Mutating a nanobody against 4-carboxymuconolactone decarboxylase

Target sequence: MTESSTGWTGGQNAFGDFAPGMVHYTDRVLFDEVWEREGLSKRDRSLVTVAALTALGKTDQLAFHLGYARQNGVTDDELKEALLQLAFYAGWPNGMGAMNVLKSIVDREASDRSDQ

Starting nanobody sequence: QVQLVESGGGLVQPGGSLRLSCAASGFISSIYFMGWYRQAPGKQRELVARFIGGGSTRYADSVKGRFTISGDNAKNTVYLQMNSLKPEDTAVYYCNAEEYPIFGSGEPEEYWGQGTQVTVSS

This is the structural model for those sequences.
């Protein structure tokens, strides 16, 4: 483990001092430890996580995890196939909702967002 | 709290090179989309280079072949190698990052650095 590899901050950014227990388990345990376990690759862990969130209709959290899956090596085409598969097993509205989140991410990346 | 810190700007002669760095400080791994923008006096801020989905990159036409964006995910750092610099490249260069927060509303959040001046003159 390098000096910089344990610095997940998503919980800290969201809650600061409001919920120190949630912050600790999110950042230090879930992301610093569970996601770093060797038994599944981060790619596979991302696909499992995206599938669970899709099936539960958690589109707010899907925005983060679809992006993270892409960082972990899942291509956009693979995500589209995964979400198509899930529409048949987890319900069409859940698959459509997840696909809409992915589309919004891809569309936003394609736009030029120059600000003044 | 994510903060972006640019470095590497300066004064250089035409034809010269500079390498800009942007480090995301304080916090790691939520930053998915990093890039460089620039703003010359009296002009709008414009895209210079950024990563886009699927690991691809996008460059402004005016810098293609001369500038290269690269990254080091282990250090949360993005670089801009600027070669064959021209006076029209004179601008303040800004690092930009965009993320979807893990506990957010599903909307992206943007971060901007303070900028670093690049001046190309003889």
């Amino acid at each position: 483990m390098t000096e910089s590899s344990t610095g997940w901050t998503g919980g800290q950014n969201a809650f600061g001092d409001f919920a120190p227990g949630m912050v600790h388990y999110t950042d230090r345990v879930l992301f610093d430890e569970v996601w770093e376990r060797e038994g599944l690759s981060k790619r596979d862990r991302s696909l499992v996580t995206v599938a669970a969130l899709t099936a539960l209709g958690k589109t707010d959290q899907l925005a983060f995890h679809l992006g993270y899956a892409r960082q972990n090596g899942v291509t956009d085409d693979e995500l589209k196939e995964a979400l198509l598969q899930l529409a048949f097993y987890a319900g069409w509205p859940n698959g459509m909702g997840a696909m809409n989140v992915l589309k919004s991410i891809v569309d936003r990346e394609a736009s030029d967002r120059s600000d003044q | 709290q994510v903060q972006l810190v640019e470095s590497g700007g300066g004064l250089v002669q035409p034809g010269g090179s500079l390498r800009l760095s942007c480090a995301a400080s304080g916090f790691i791994s939520s930053i998915y989309f990093m890039g460089w923008y620039r703003q010359a006096p009296g002009k709008q801020r414009e895209l210079v280079a950024r990563f886009i989905g699927g690991g691809s990159t996008r460059y402004a036409d005016s810098v293609k072949g001369r500038f290269t964006i690269s990254g080091d995910n282990a250090k949360n750092t993005v670089y801009l190698q600027m070669n064959s610099l021209k006076p029209e490249d004179t601008a303040v260069y800004y690092c930009n990052a965009e993320e979807y927060p893990i506990f957010g509303s599903g909307e992206p959040e943007e971060y901007w650095g303070q900028g670093t001046q690049v001046t190309v003159s003889s």

The site is mostly helical. The nanobody's CDR3 covers a largely nonpolar patch that includes target F15, F31, A63 and F64, while CDR1 reaches target W8 and Q71. A charged stretch, target R108 to R113, meets all three CDRs. Residues are numbered sequentially along each chain, not by an antibody scheme.

Every structure here, and every gain, loss or lack of change, is a computational estimate rather than a measurement. Mutations are always in the nanobody, and each mutant is compared with the parent sequence, the best design up to that point.

1. What do G26L and S29G do in CDR1? G26 only grazes target T9, and S29 rests against target W8. Result: The pair is predicted to be neutral, and the parent sequence stays. L26 finds no lasting partner, and G29 just brushes target W8 and F64, suggesting that these side chains contribute little at this stage.

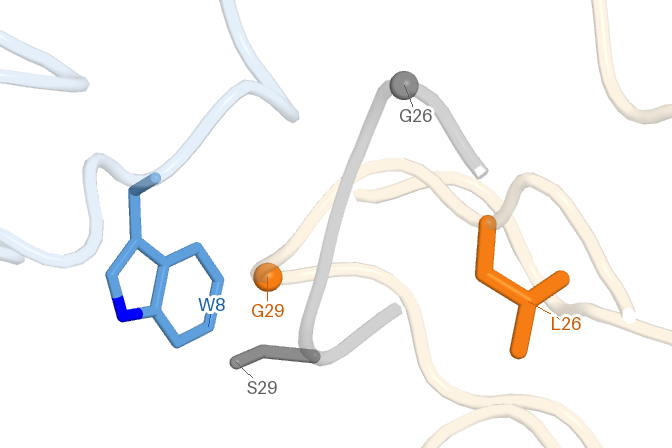
S29G and G26L near target W8, with old side chains in gray, new ones in orange and target residues in blue. The close-ups each come from a single predicted structure, whose polar contacts are dashed; only those that persist from model to model count as bonds in the text.

2. How does a mutant with R58I, Y100W and I102Y fare? R58 touches target A110 and hydrogen-bonds to its backbone, Y100 lies against target A63 and I105, and I102 contacts target G10, F31 and F64. Result: It scores far below the parent sequence and is dropped. It cannot be placed reliably on the target. Two larger rings may crowd the nonpolar patch, but no single mutation can be blamed.

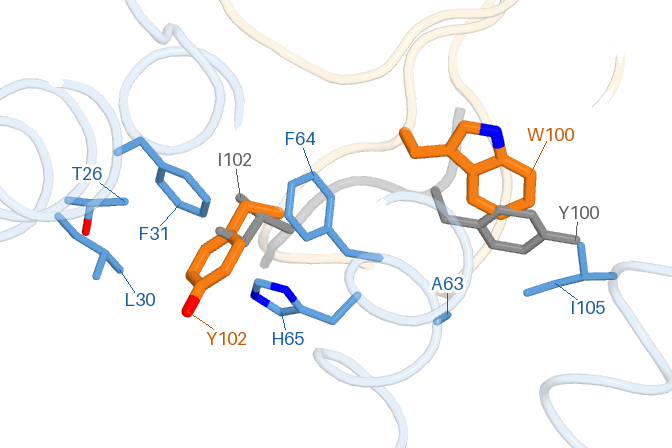
I102Y and Y100W with target F31, A63, F64 and I105.

3. What happens with Y100L alone? The tyrosine in CDR3 lies against target A63 and I105. Result: The mutation is predicted to be strongly deleterious and is not kept. No dependable binding arrangement emerges. Leucine is also hydrophobic, so the site probably needs something more from tyrosine, such as its reach or flat ring.

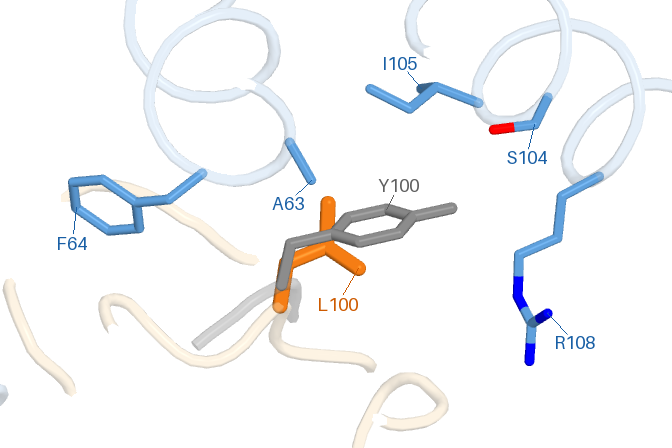
Y100L with target A63, F64, I105 and R108.

4. What is the effect of R58L with E98R? R58 bonds to the backbone of target A110, and E98 forms salt bridges with target R108 and R113. Result: The mutant scores level with the parent sequence, which stays. The nanobody shifts, L58 meets target R113, and R98 pairs with target D112 while sitting near the like charge of R108. New CDR1 contacts with target W8 and Q71 may offset the lost salt bridges.

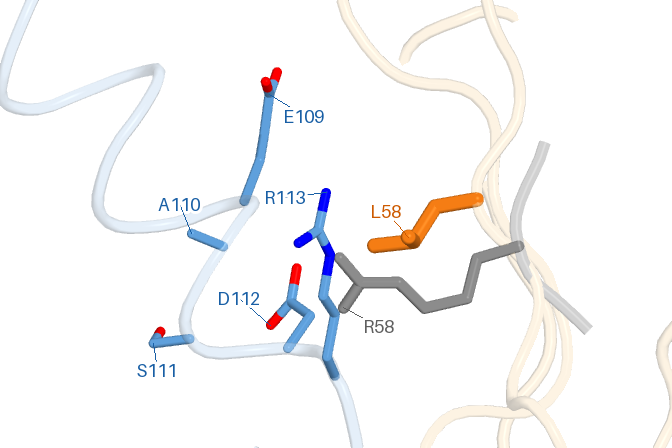
R58L beside target E109 to R113.

5. What does I52T do in CDR2? I52 makes only glancing contact with target E109. Result: I52T is predicted to be beneficial and enters the parent sequence. T52 settles against target E109, the backbone of nanobody G54 gains a hydrogen bond to that glutamate, and nanobody F33 reaches target R108. A smaller, more polar side chain probably lets the loop close around the charged group.

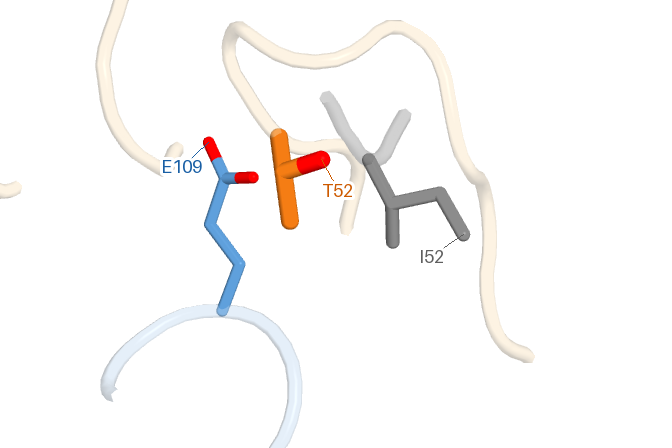
I52T next to target E109.

6. How does I102P affect CDR3? I102 touches target G10, F31 and F64. Result: The prediction is neutral, so the mutation is left out. P102 retains target G10 and F64 but loses F31, while nanobody F103 picks up target G10. The gain and loss may simply balance.

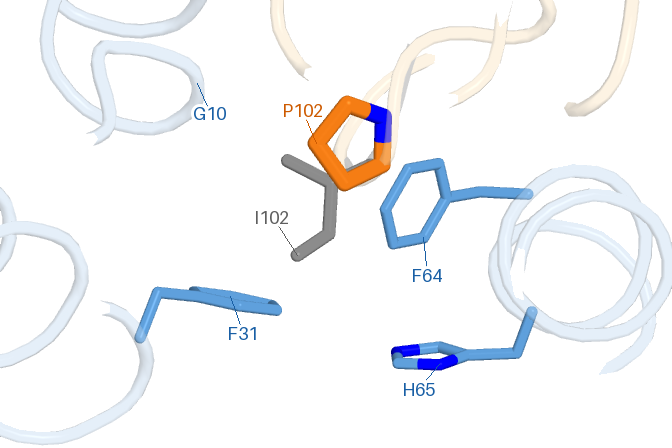
I102P among target G10, F31, F64 and H65.

7. What follows from Y32Q with P108Q? Y32 in CDR1 leans on target F64, and P108 in CDR3 on target R108. Result: The two together are predicted to be neutral and are not adopted. In a shifted pose, Q32 hydrogen-bonds to target E109 and the I105 backbone, and Q108 to target R108. These bonds may only compensate for the missing aromatic contact and a lost bond from nanobody R58.

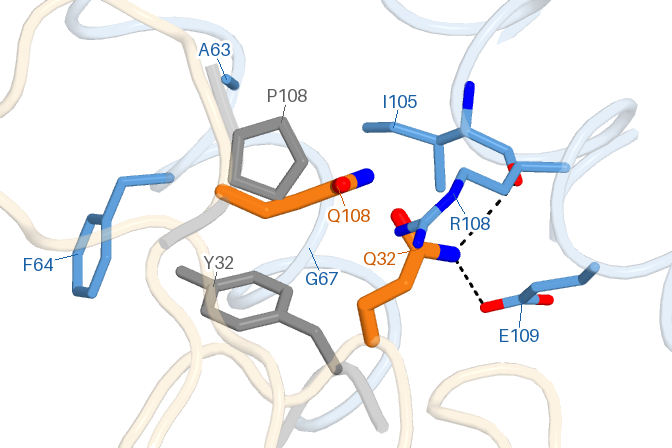
Y32Q and P108Q with target F64, I105, R108 and E109.

8. What does P108Q do by itself? The proline sits against target R108. Result: This mutant scores below the parent sequence and is set aside. Q108 scarcely reaches target R108, and the hydrogen bond seen in mutant 7 is absent. The glutamine's usefulness seems to depend on the residues accompanying it.

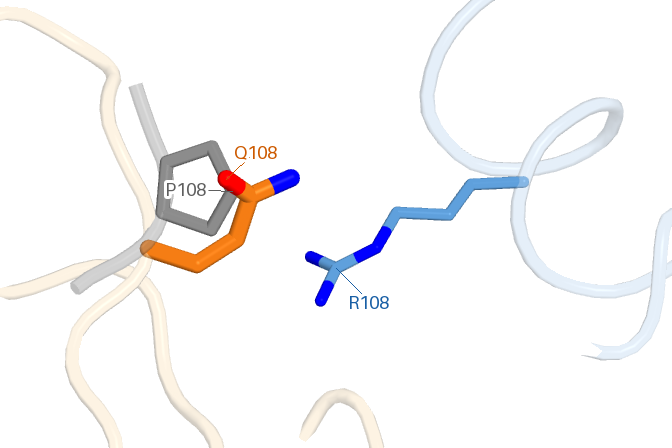
P108Q beside target R108.

9. How do Y32L, T52I and T57A behave together? Y32 contacts target F64, T52 contacts target E109, and T57 has no regular partner. Result: The combination is predicted to be deleterious and is discarded. L32 lies against target Q71, I52 hardly meets E109, and A57 remains out of contact. The nanobody F33 and G54 contacts gained in mutant 5 vanish, which fits the reversal at 52, though the other mutations may contribute.

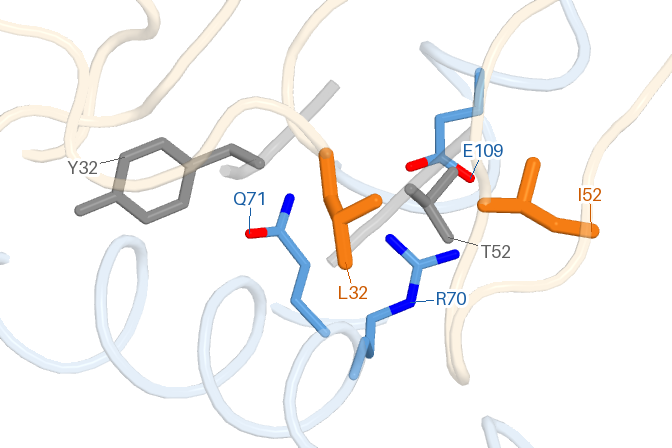
Y32L and T52I with target R70, Q71 and E109, the old binder overlaid on the new pose.

10. What does Y32Q do by itself? The tyrosine rests on target F64. Result: The mutant scores below the parent sequence, which is retained. Q32 lies against target Q71 instead of making the bonds seen in mutant 7. Nanobody F33 loses target R108 and E109, and G54 loses its bond to E109, so a looser hold on that helix is the likely cost.

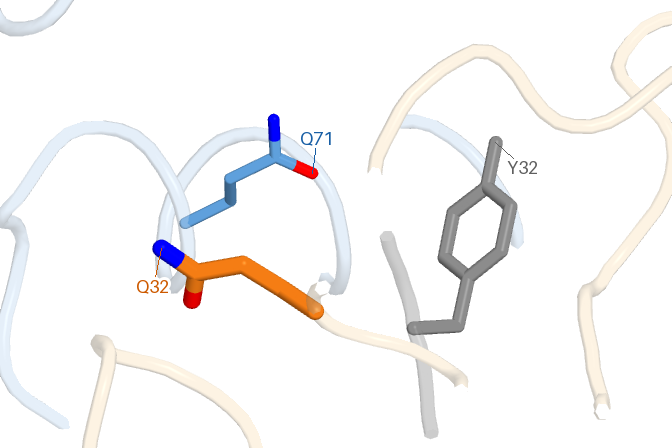
Y32Q near target Q71, the old binder overlaid on the new pose.

11. What is the effect of T52R? T52 sits against target E109. Result: T52R is predicted to be deleterious and is rejected. The arginine forms a salt bridge with target E109, but it also approaches the positive target R70, and the backbone bond from nanobody G54 disappears. The new charge pair apparently does not repay those costs.

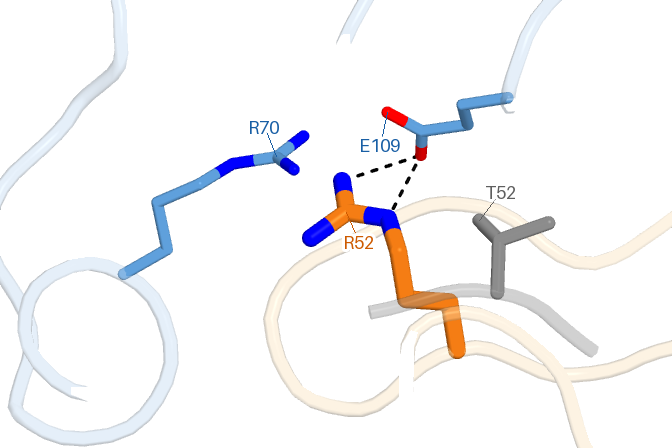
T52R with target R70 and E109.

12. What happens when Y32Q, I102P and P108Q are combined? Y32 touches target F64, I102 touches target G10, F31 and F64, and P108 touches target R108. Result: The triple mutant scores above the parent sequence and replaces it. Q32 bonds to target E109 and the I105 backbone, P102 contacts target W8, G10 and F64, and Q108 lies along target R108. Nanobody S29 and S30 gain hydrogen bonds to target W8 and the F64 backbone. None of the three helps alone, so they probably cooperate in seating CDR1 and CDR3.

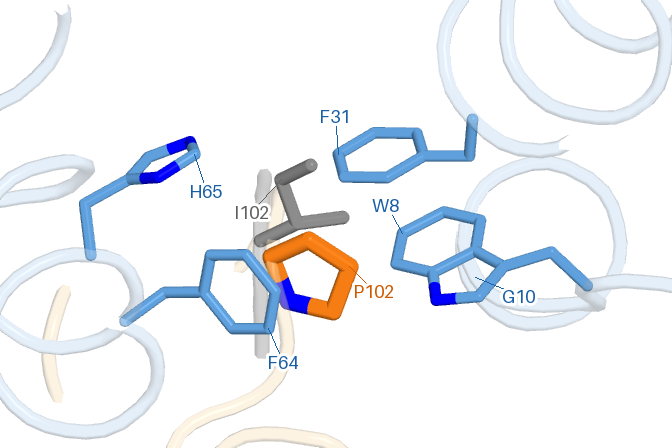
I102P with target W8, G10, F31 and F64.

13. How does G53R fare in CDR2? G53 hydrogen-bonds to target E109 through its backbone. Result: The mutation is predicted to be highly deleterious, and glycine stays. The model finds no convincing placement for the mutant. This close approach may leave no room for a long side chain, or may need glycine's backbone flexibility.

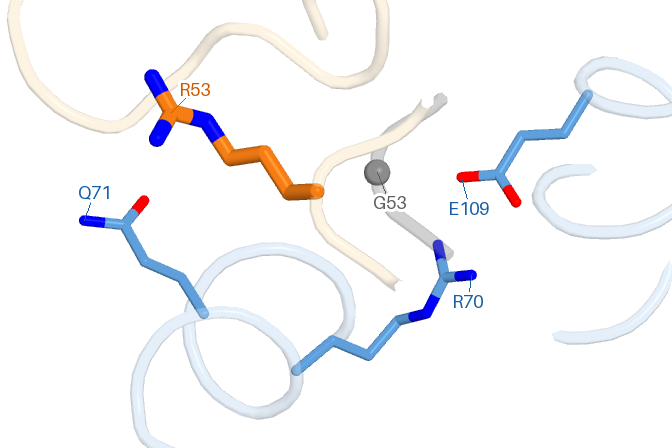
G53R near target R70, Q71 and E109.

14. What does the reversion Q108P do? Q108 lies along target R108. Result: It scores far below the parent sequence, so glutamine remains. Proline still touches target R108, but the pose shifts and nanobody S29 loses target W8, F64 and Y68. Alongside Q32 and P102, this position appears to influence how the whole nanobody sits.

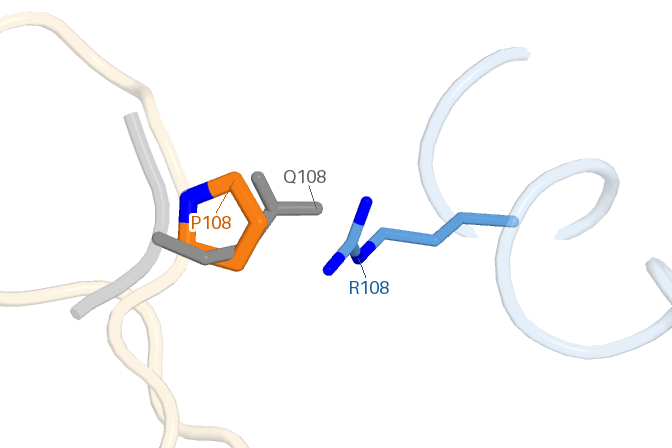
Q108P beside target R108.

15. What is the effect of F33L in CDR1? F33 spans target R108, E109 and D112. Result: A strongly deleterious effect is predicted, and the mutant is dropped. Its position on the target becomes uncertain. A broad ring can cover the carbon stems of several charged side chains, which leucine probably does less well.

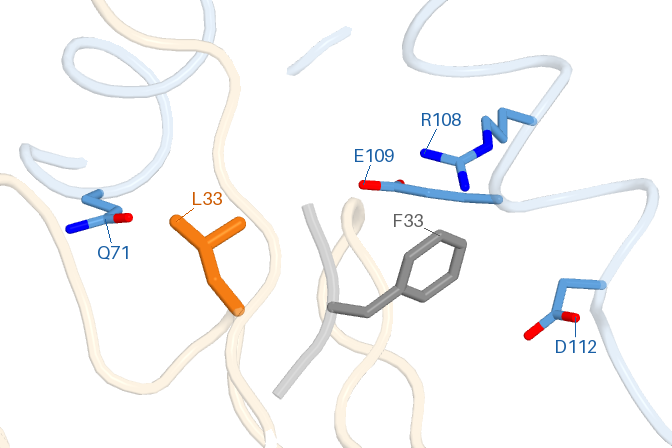
F33L with target R108, E109 and D112, the mutant overlaid on the earlier design's pose.

16. What do I28L and R50Y do together? I28 in CDR1 skims target Q71, and R50 in CDR2 forms a salt bridge with target D112. Result: The pair is predicted to be beneficial and joins the parent sequence. The L28 backbone bonds to target Q71, and Y50 lies against target R113, which also gains nanobody F33 and E98 as partners. An aromatic ring may be a better neighbor for R113 than another arginine, but neither mutation is tested alone.

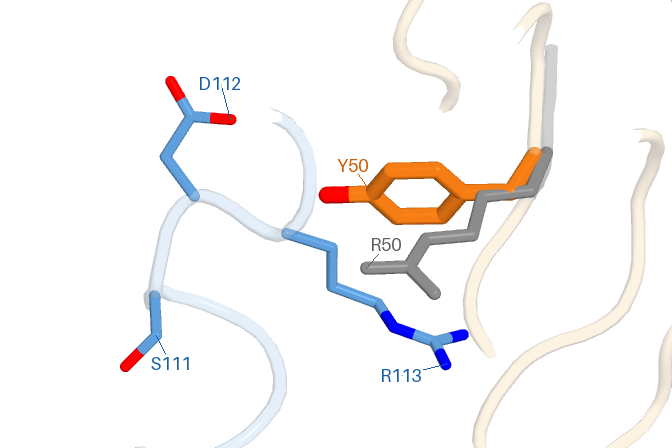
R50Y with target S111, D112 and R113.

17. How does a mutant with S30H, R58N and G106E fare? S30 nestles against target F64 and G67, bonding to the F64 backbone and to Q71. R58 engages target A110 and D112, while G106 grazes target D60 and A63. Result: It scores far below the parent sequence and is not kept. H30 touches target F64, G67 and Y68 without serine's bonds, and N58 and E106 have no stable partners. Nanobody L28 and S29 also lose bonds, so a disturbed CDR1 is one plausible cause among several.

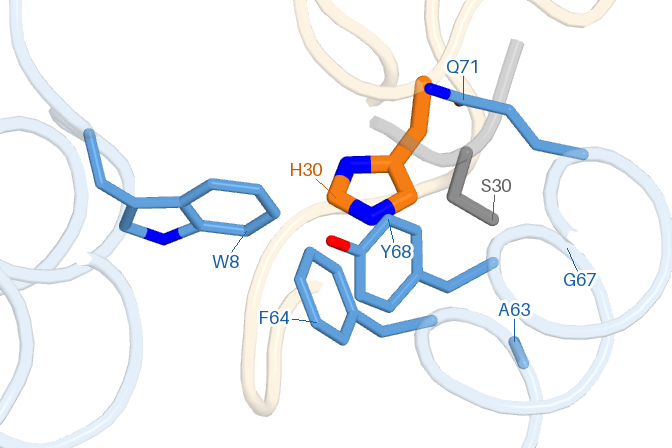
S30H with target W8, F64, G67, Y68 and Q71.

18. What does S30D do alone? S30 fits against target F64 and G67 and bonds to the F64 backbone and Q71. Result: S30D is predicted to be strongly deleterious, so serine stays. D30 retains only a contact with target F64, and nanobody L28, S29 and I31 lose hydrogen bonds to target Q71 or W8. Unlike serine's hydroxyl, a carboxylate cannot donate a hydrogen bond to a backbone carbonyl, which may unsettle the loop.

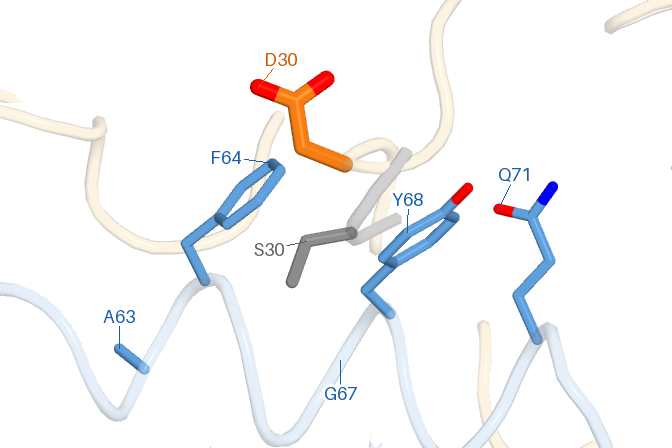
S30D with target F64, G67, Y68 and Q71.

19. What does T52I do in the current parent sequence? T52 contacts target E109. Result: The mutant scores far below it and is discarded. No trustworthy complex is modelled, so contacts cannot explain the size of the drop. Its direction agrees with mutant 5, where threonine is preferred beside the glutamate.

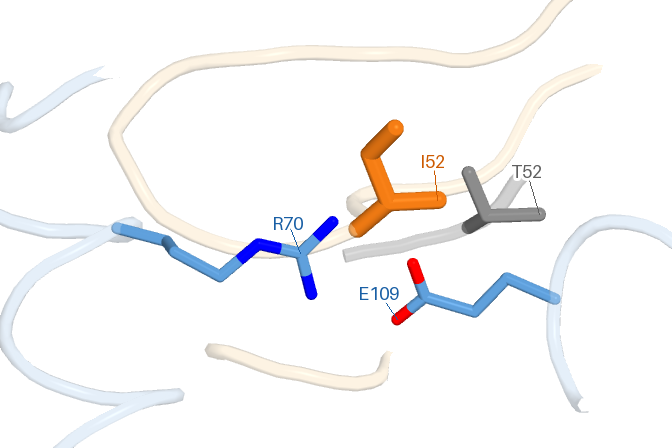
T52I near target R70 and E109.

The best design is mutant 16, carrying I28L, Y32Q, R50Y, I52T, I102P and P108Q. It scores far above the starting nanobody, and its predicted interface is of moderate confidence.

Final sequence: QVQLVESGGGLVQPGGSLRLSCAASGFLSSIQFMGWYRQAPGKQRELVAYFTGGGSTRYADSVKGRFTISGDNAKNTVYLQMNSLKPEDTAVYYCNAEEYPPFGSGEQEEYWGQGTQVTVSS

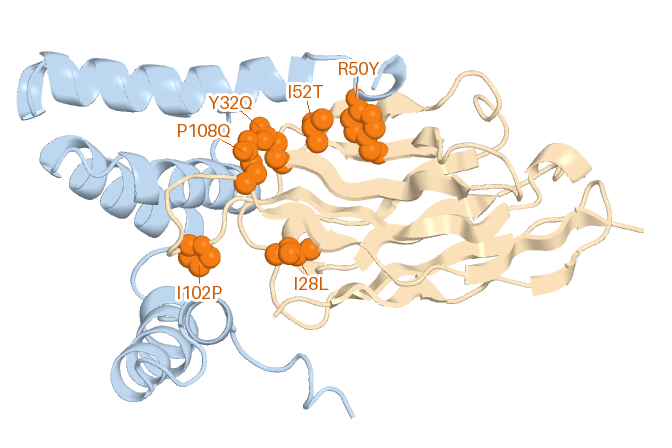
The final complex, with the target in pale blue, the nanobody in pale orange and side chains that differ from the start as orange spheres.

What does this target want from a binder? On the nonpolar patch, the predictions favor tyrosine at nanobody position 100, against target A63, F64 and I105. Nanobody F103, never mutated, covers target G10, G11, A14, F15 and T26. In CDR1 they favor a small hydrogen-bond donor, S30, within a loop that bonds to target W8, F64 and Q71.

Along the charged helix, the predictions favor an aromatic F33 and a compact CDR2, with T52 and G53 letting the backbone bond to target E109. Nanobody Y50, favored together with L28, meets target R113, and nanobody E98 and E110 supply opposite charges, although reversing E98 alongside R58L is neutral. Nanobody Q32, P102 and Q108 are favored as a set.

The predictions argue against leucine at nanobody positions 33 or 100, aspartate at 30, isoleucine at 52, and arginine at 52 or 53, even with a target glutamate close by.